Q: The target is GspL, a type II secretion system protein from Psychrobacter, or possibly one domain of it.

Target sequence: MLHVWLRAQHSPLAVWHEDAQQWQTVDGWQQLQAIYGSHKNNAHKTLCLYFPSSHLLQVDTEFTAAQLKQLGVSGKQYLFEEMSLAPVEQLAIRQISHTDRHQLYALSQNDIESWQQSTKLAGMTITALLPDFLLLPTPEEGQDSK

Starting minibinder: MSEEKISAIDFLKLIDALFEYIEEELGVDLEEIDVVNQEIEIYSWEENGKTKYYAEIPFYTKDGKREVSVEVDLN

The predicted pose of the binder on its target:
């Protein structure tokens, strides 16, 4: 499975090289397929796409993990009602938890489908779709932080 | 001020281990996973001086809804 970083809409892609512990720039989906395509390695048919975090909606909650499970998908979607311009039923929900702190994230299905189309045209399939803030400490889009 | 997060390198290893488990142990074709309905929940805690990771993935395939839980030790 490839790890692919989509940093911005018009920026080049990046691919994670485990051996070098570095991201390598790729000029687009066609070049991604040419260099890393499944014709060389069948494991490269699938990728984990790291998308720009600016596409996420975020809510911090005081609910416990058990309470969040009791809410289910519909209950978690409803927590985004005041900030979402799209119907909340079209939000994909992500949860990140540390010890006793929970953060919920939402992403529109239109964005997901757009990225899925781009990867399919490159002959690949997205298996995991994750926000790029998980790739800190390389803050490309960060504010004036540490 | 930033010790609460898994490192990017450890996170990349966790994702690789998780999807390797899904493919090899559960026999799921990774190309058939529906990312639109995918949730990935990652938990961490300290146990015996080591950080442990636990991931939950409810997902859909042609065979219906599946939910996977994996505990990973990144050493």
């Amino acid at each position: 499975m490839l790890h692919v970083w989509l940093r911005a809409q018009h920026s080049p892609l990046a691919v994670w090289h485990e051996d070098a512990q570095q991201w390598q720039t790729v000029d687009g989906w066609q070049q991604l397929q040419a260099i890393y395509g499944s014709h060389k390695n069948n494991a490269h048919k699938t990728l984990c796409l790291y998308f720009p975090s600016s596409h996420l909606l975020q809510v911090d909650t005081e609910f416990t993990a058990a309470q969040l499970k009791q809410l289910g998908v519909s209950g978690k979607q409803y927590l985004f009602e005041e900030m979402s311009l799209a119907p909340v039923e079209q939000l994909a929900i992500r949860q990140i938890s540390h010890t006793d702190r929970h953060q919920l994230y939402a992403l529109s299905q239109n964005d997901i489908e757009s990225w899925q189309q781009s990867t399919k045209l490159a002959g690949m399939t997205i298996t995991a779709l994750l926000p790029d803030f998980l790739l800190l400490p390389t803050p490309e889009e960060g504010q004036d932080s540490k | 001020m930033s010790e609460e997060k898994i490192s990017a390198i450890d996170f990349l290893k966790l994702i690789d281990a998780l999807f390797e488990y899904i493919e090899e142990e559960l026999g799921v074709d990774l190309e058939e996973i529906d990312v639109v309905n995918q949730e990935i929940e990652i938990y961490s805690w300290e146990e015996n001086g080591k950080t442990k990771y636990y991931a939950e993935i409810p997902f859909y395939t042609k065979d219906g809804k599946r939910e996977v839980s994996v505990e990973v030790d990144l050493n």

How does this design sit on the target?

A: Its first helix lays A8, I9, F11, L12, I15 and F19 across a largely hydrophobic surface that includes target H3, W16, W23, Y50 and L130. Binder D16 hydrogen-bonds to target H3. The following loop runs past target T127, and the first strand touches target S97. None of these binders has been made or tested, so every structure and outcome here is computed.

Q: Would a variant with F to V at position 19 be preferred over the starting design?

A: No, the start is predicted to bind better. Binder F19 rests on target M1, T127 and A128, while the valine variant has no reliable placement. This early interface may depend on the ring's reach.

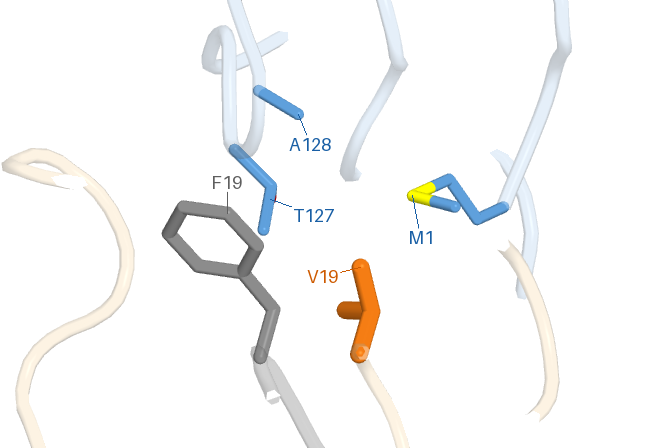
F to V at position 19 beside target M1, T127 and A128, with the old side chain gray, the new one orange and target residues blue. In every panel, a dashed line is a polar contact in that particular model; some don't hold up in repeat predictions, and the text doesn't count them.

Q: Does I to L at position 15 favor or disfavor predicted binding?

A: It does neither, so the start remains the current lead. Leucine keeps isoleucine's contacts with target H3 and L130 and loses the one with C48, apparently at little cost.

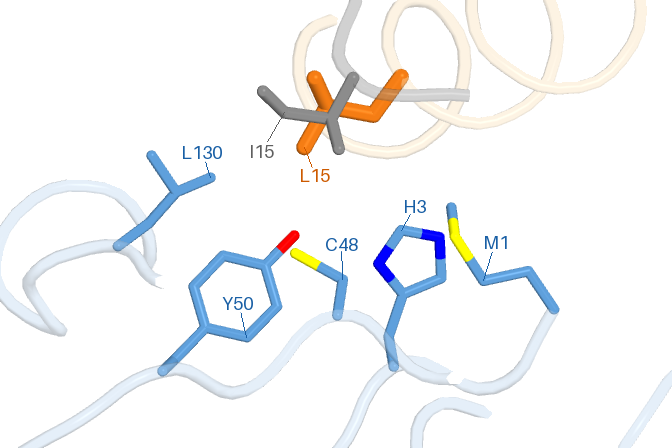
I to L at position 15, with target H3, C48 and L130.

Q: Tell me whether E to R at position 4, L to A at 12 and I to V at 42 together tend to improve or spoil modelled binding.

A: They are predicted to spoil it badly. Binder E4 and I42 only graze the target, but L12 sits among target H3, W16, W23 and Y50. The variant finds no convincing pose. Alanine probably leaves that aromatic pocket underfilled, though the three swaps cannot be separated.

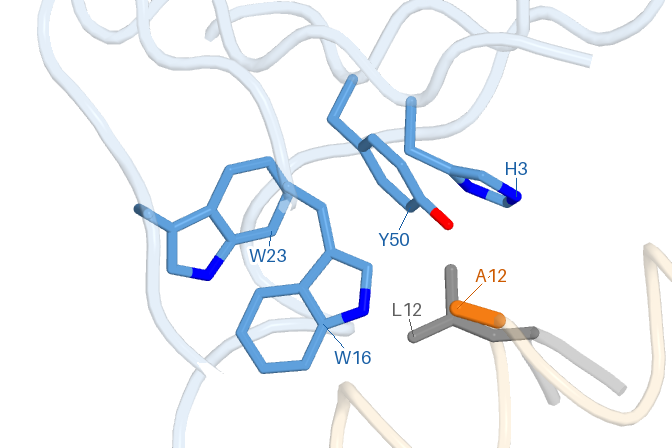
L to A at position 12, with target H3, W16, W23 and Y50.

Q: So if I introduce K to L at position 5 and L to W at 12, does predicted binding go down?

A: Yes, it drops. Binder K5 has no lasting contact to lose, which points toward position 12. Tryptophan may be too bulky for the pocket, but the variant's placement is too uncertain to show that.

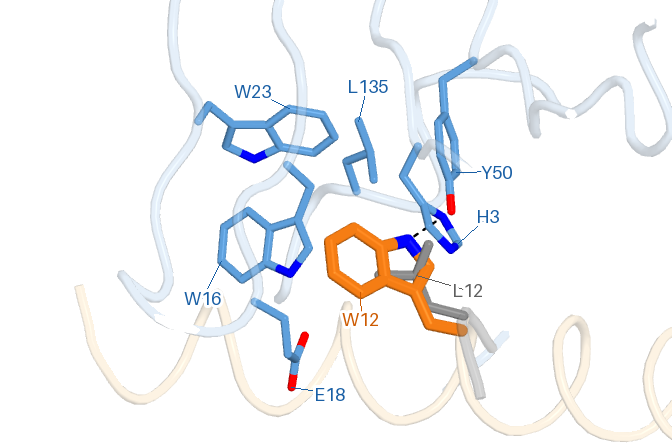
L to W at position 12, with target H3, W16, W23 and Y50.

Q: Do E to D at position 31 and Q to R at 38 strengthen predicted binding?

A: No, it comes out weaker. Binder E31 forms a salt bridge with target K45, and Q38 hydrogen-bonds to target R94 and the T127 backbone. A shorter acid or a long cation could upset these links, although the variant gives no dependable structure to check.

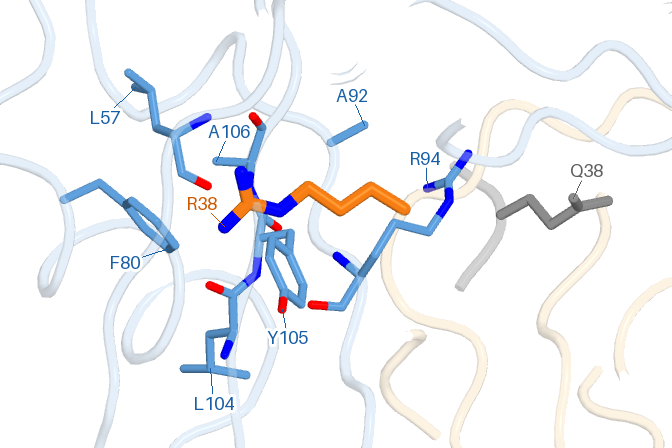
Q to R at position 38, laid onto the earlier design's pose, near target A92, R94 and Y105.

Q: Would a variant with D to F at position 16, L to I at 30 and E to K at 56 be preferred over the current lead?

A: No, the lead is predicted to bind far better. Binder D16 hydrogen-bonds to target H3, L30 lies against target T127, and E56 has no stable partner. The variant's pose is unresolved. Phenylalanine cannot make aspartate's hydrogen bond, which is one possible cause.

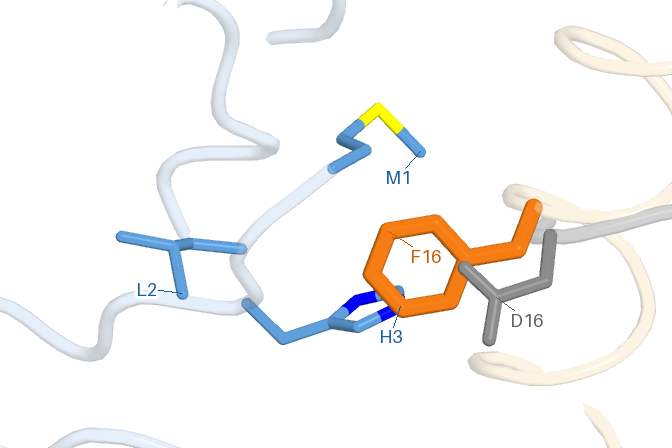
D to F at position 16, laid onto the earlier design's pose, near target M1, L2 and H3.

Q: Comment on whether M to W at position 1 with V to K at 35 favors or disfavors modelled binding.

A: The pair disfavors it. Binder M1 hardly reaches the target, whereas V35 nestles against target Q116, I126 and T127. No clear pose emerges, but crowding a charged lysine into that spot could be costly.

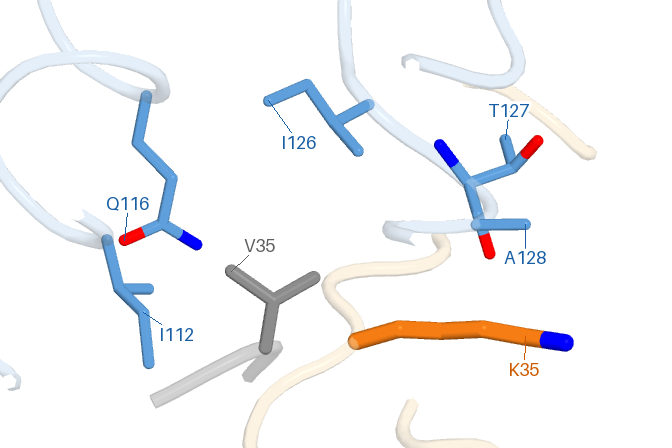
V to K at position 35, with target Q116, I126 and T127.

Q: Does L to F at position 30 tend to improve or spoil predicted binding?

A: It tends to spoil it. Binder L30 touches target T127 and hydrogen-bonds to it through its own backbone. The variant cannot be placed reliably, perhaps because the rigid ring displaces this part of the loop.

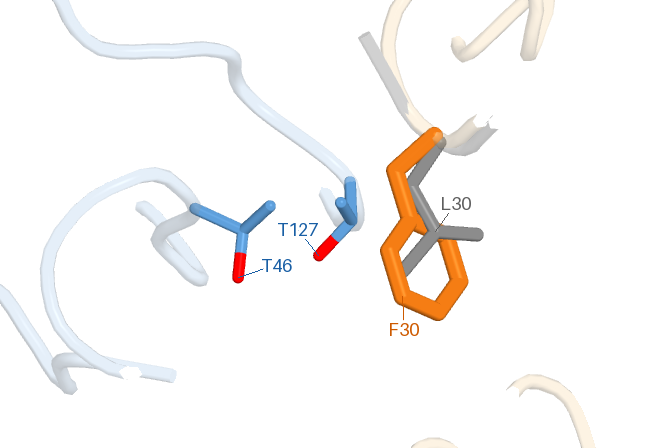
L to F at position 30, with target T46 and T127.

Q: If I introduce D to N at position 16 and L to H at 30, is binding expected to fall?

A: Yes, it falls in the prediction. The original residues hold target H3 and T127 respectively, and their replacements yield no trustworthy pose. Either the lost charge at 16 or the polar ring at 30 could be responsible.

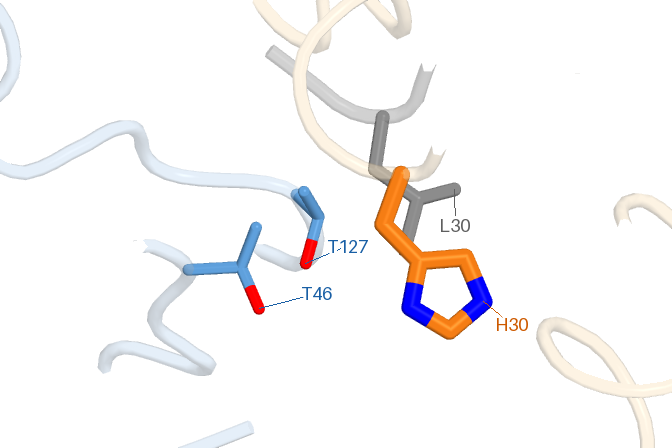
L to H at position 30, with target T46 and T127.

Q: Does F to L at position 11 strengthen modelled binding?

A: Yes, it strengthens it, and this variant becomes the current lead. Binder F11 touches target Y50, L130 and L134, while leucine keeps only L134. Elsewhere, however, binder V35, E39 and I40 gain contacts with target L129, V73 and R94 respectively. The smaller side chain may let those residues settle closer.

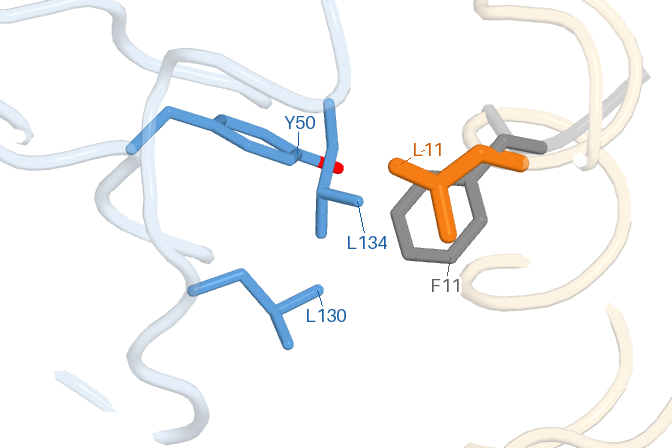
F to L at position 11, with target Y50, L130 and L134.

Q: Would M to S at position 1 with V to L at 36 be preferred over that lead?

A: Yes, it is predicted to bind better, and both swaps carry forward. Binder position 1 has no steady partner either way. L36 keeps valine's contact with target Q109 and adds I112, while binder V35 loses target Q116. The longer hydrophobic reach is the likelier contributor, though it is not isolated.

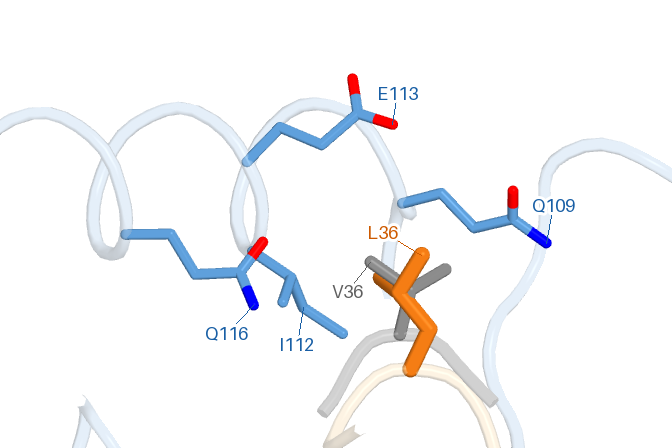
V to L at position 36, with target Q109, I112, E113 and Q116.

Q: Does A to T at position 8 favor or disfavor computed binding?

A: It disfavors it, so alanine stays. Threonine still touches target L135 and adds a hydrogen bond to its backbone, and binder V35 regains target Q116. These contacts do not explain the decline.

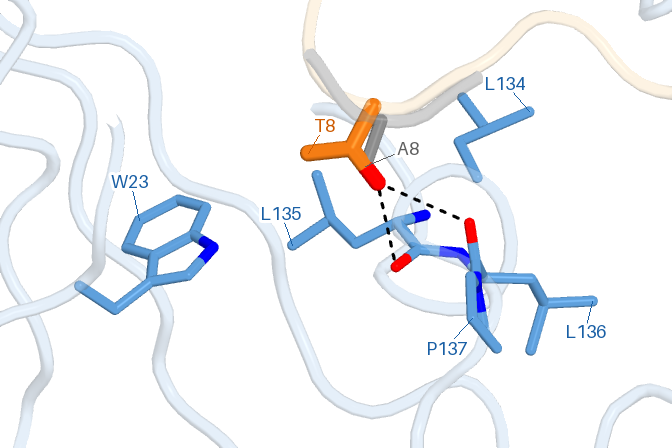
A to T at position 8, with target W23, L134 and L135.

Q: Tell me whether L to V at position 12 with I to Y at 42 tends to improve or spoil predicted binding.

A: It tends to spoil it. Binder V12 keeps target H3 and W16 but loses W23 and Y50. Y42 retains the backbone pairing with target S97, extends it to Q95 and touches L130, while binder K5 loses a hydrogen bond to the target L136 backbone. An underfilled pocket plausibly outweighs the gains along the strand.

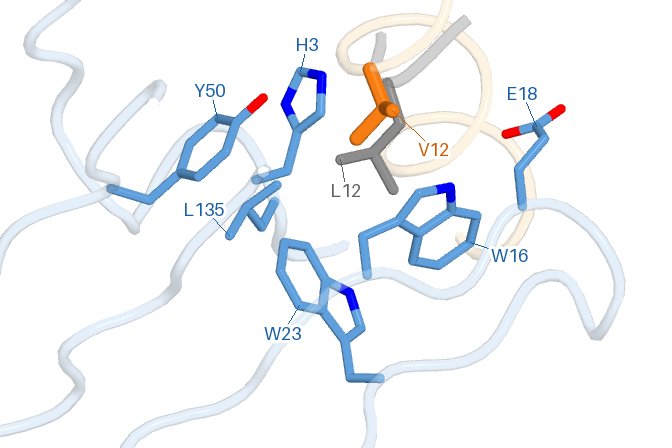
L to V at position 12, with target H3, W16, W23 and Y50.

Q: So if I introduce S to N at position 2, L to F at 12 and P to S at 58, does modelled binding go down?

A: No, it goes up, and all three enter the current lead. Binder F12 keeps target H3, W16, W23 and Y50 and adds L135, while positions 2 and 58 make no persistent contact before or after. That suggests the ring suits the aromatic pocket, without proving it.

Binder L11 also gains target Y50, V35 recovers target Q116, and Q38 adds a hydrogen bond to target R94. In exchange, binder L30 stops packing against target T127, and E31 loses target T125 and its salt bridge with K45.

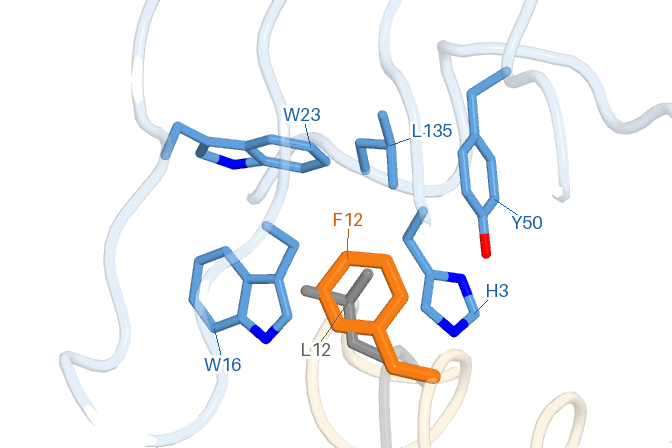
L to F at position 12, with target H3, W16, W23, Y50 and L135.

Q: Do D to V at position 16 and W to F at 45 strengthen predicted binding?

A: No, it gets much weaker. Valine only brushes target H3, without aspartate's hydrogen bond, and binder position 45 loses its faint touch on target H98 and T99. Binder Q38 and I40 also lose hydrogen bonds to the target backbone, and I42 leaves target L130. The missing bond to H3 is a reasonable suspect, though either swap could contribute.

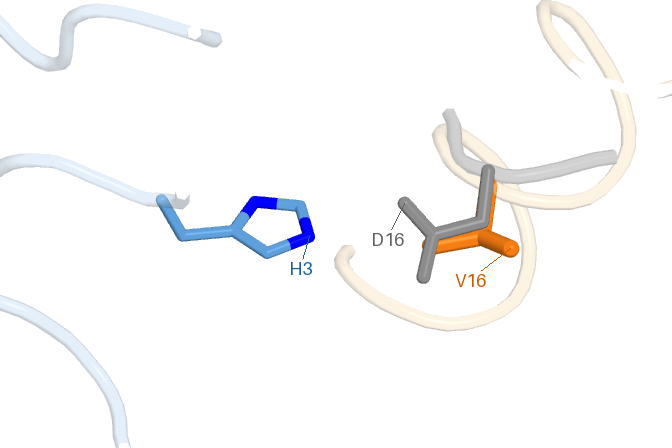
D to V at position 16, with target H3.

Q: Would E to L at position 4 with I to L at 42 be preferred over the current lead?

A: Yes, it is expected to bind better and becomes the lead. Binder position 4 moves from target H98 to I96, a natural partner for leucine. L42 keeps the backbone pairing with target Q95 and S97 and the packing against I96 and L130.

Binder N2 now hydrogen-bonds to the backbone of target L134 and L136, while binder K5 and S44 lose bonds to the backbone of target L136 and S97 respectively. A resettled N-terminus may explain the gain, but neither swap can take sole credit.

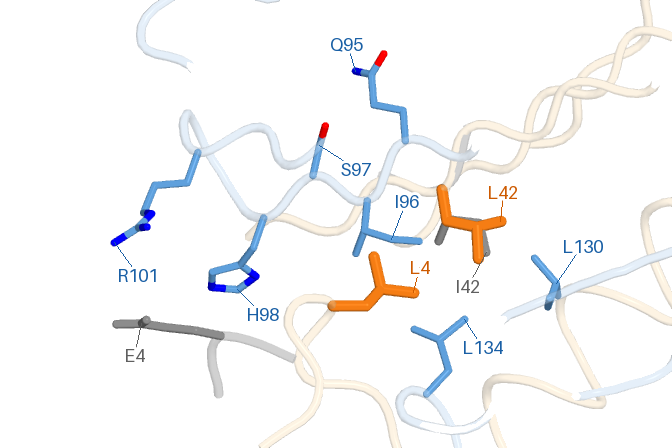
I to L at position 42 and E to L at position 4, with target Q95, I96, S97, H98 and L130.

Q: Comment on whether I to H at position 33 with Q to N at 38 favors or disfavors modelled binding.

A: It disfavors it. Binder N38 keeps the hydrogen bonds to target R94 and T127 but loses the one to the L129 backbone, probably because it is shorter. Binder H33 meets target T127 more fully than isoleucine does, and nearby residues gain target T125 and A128, apparently without making up the difference.

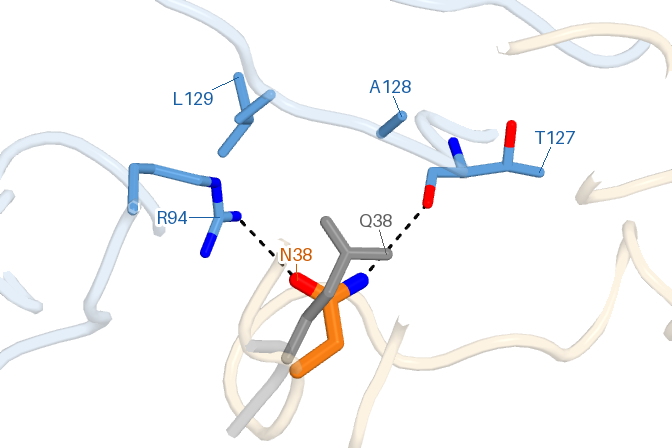
Q to N at position 38, with target R94, T127, A128 and L129.

Q: Does K to M at position 5 with F to V at 19 tend to improve or spoil predicted binding?

A: It seems to do neither, and the lead is unchanged. Binder V19 keeps target M1 but loses T127 and A128, while binder M5 keeps target H98 and adds T138, P139 and E140. Binder I33 also picks up target T127. Since V19 alone sets the starting design back, these gains may offset a loss, or this interface may simply tolerate valine better.

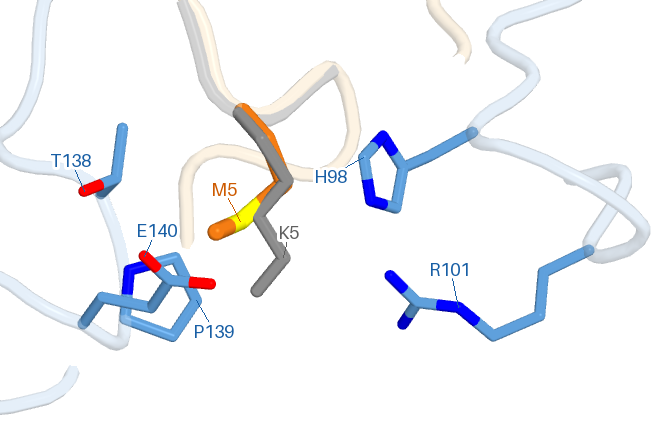
K to M at position 5, with target H98, T138, P139 and E140.

Q: If I introduce K to N at position 5 and F to W at 12, does computed binding go down?

A: Yes, it drops. Binder N5 keeps target H98 and adds T138, but W12 loses target Y50, and binder A8 comes away from target L135. As with the earlier tryptophan at 12, the larger ring may fit poorly, though position 5 changes in both variants.

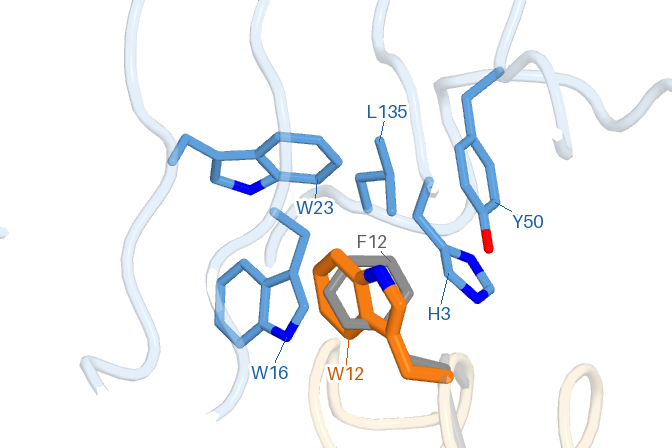
F to W at position 12, with target H3, W16, W23, Y50 and L135.

Q: Which design comes out best overall?

A: The current lead, which is predicted to bind far better than the start and has a confidently modelled interface. It carries M to S at position 1, S to N at 2, E to L at 4, F to L at 11, L to F at 12, V to L at 36, I to L at 42 and P to S at 58.

Final sequence: SNELKISAIDLFKLIDALFEYIEEELGVDLEEIDVLNQEIELYSWEENGKTKYYAEISFYTKDGKREVSVEVDLN

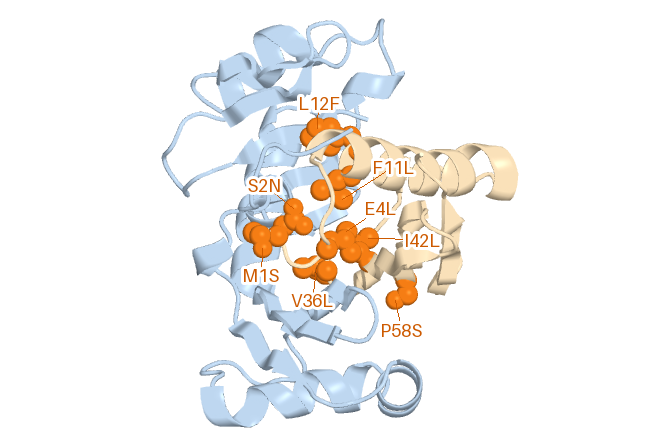
The final complex, with the target pale blue, the binder pale orange and side chains that differ from the start as orange spheres.

Q: What does this target want from a binder?

A: The predictions favor a helix with carefully sized hydrophobic side chains: alanine at 8, leucine at 11, isoleucine or leucine at 15, and phenylalanine at 12 among target H3, W16, W23 and Y50. Phenylalanine is also the safer choice at 19. Beyond the helix, they favor valine at 35 and leucines at 4, 36 and 42, with a strand pairing along target Q95 to T99. The preferred polar anchors are binder D16, bonded to target H3, and binder Q38, which reaches the backbone of target T127 and L129.

They argue against threonine at 8 and phenylalanine at 30. Less certainly, because these swaps come with others, they also disfavor alanine, valine or tryptophan at 12, lysine at 35, and replacing D16 or Q38.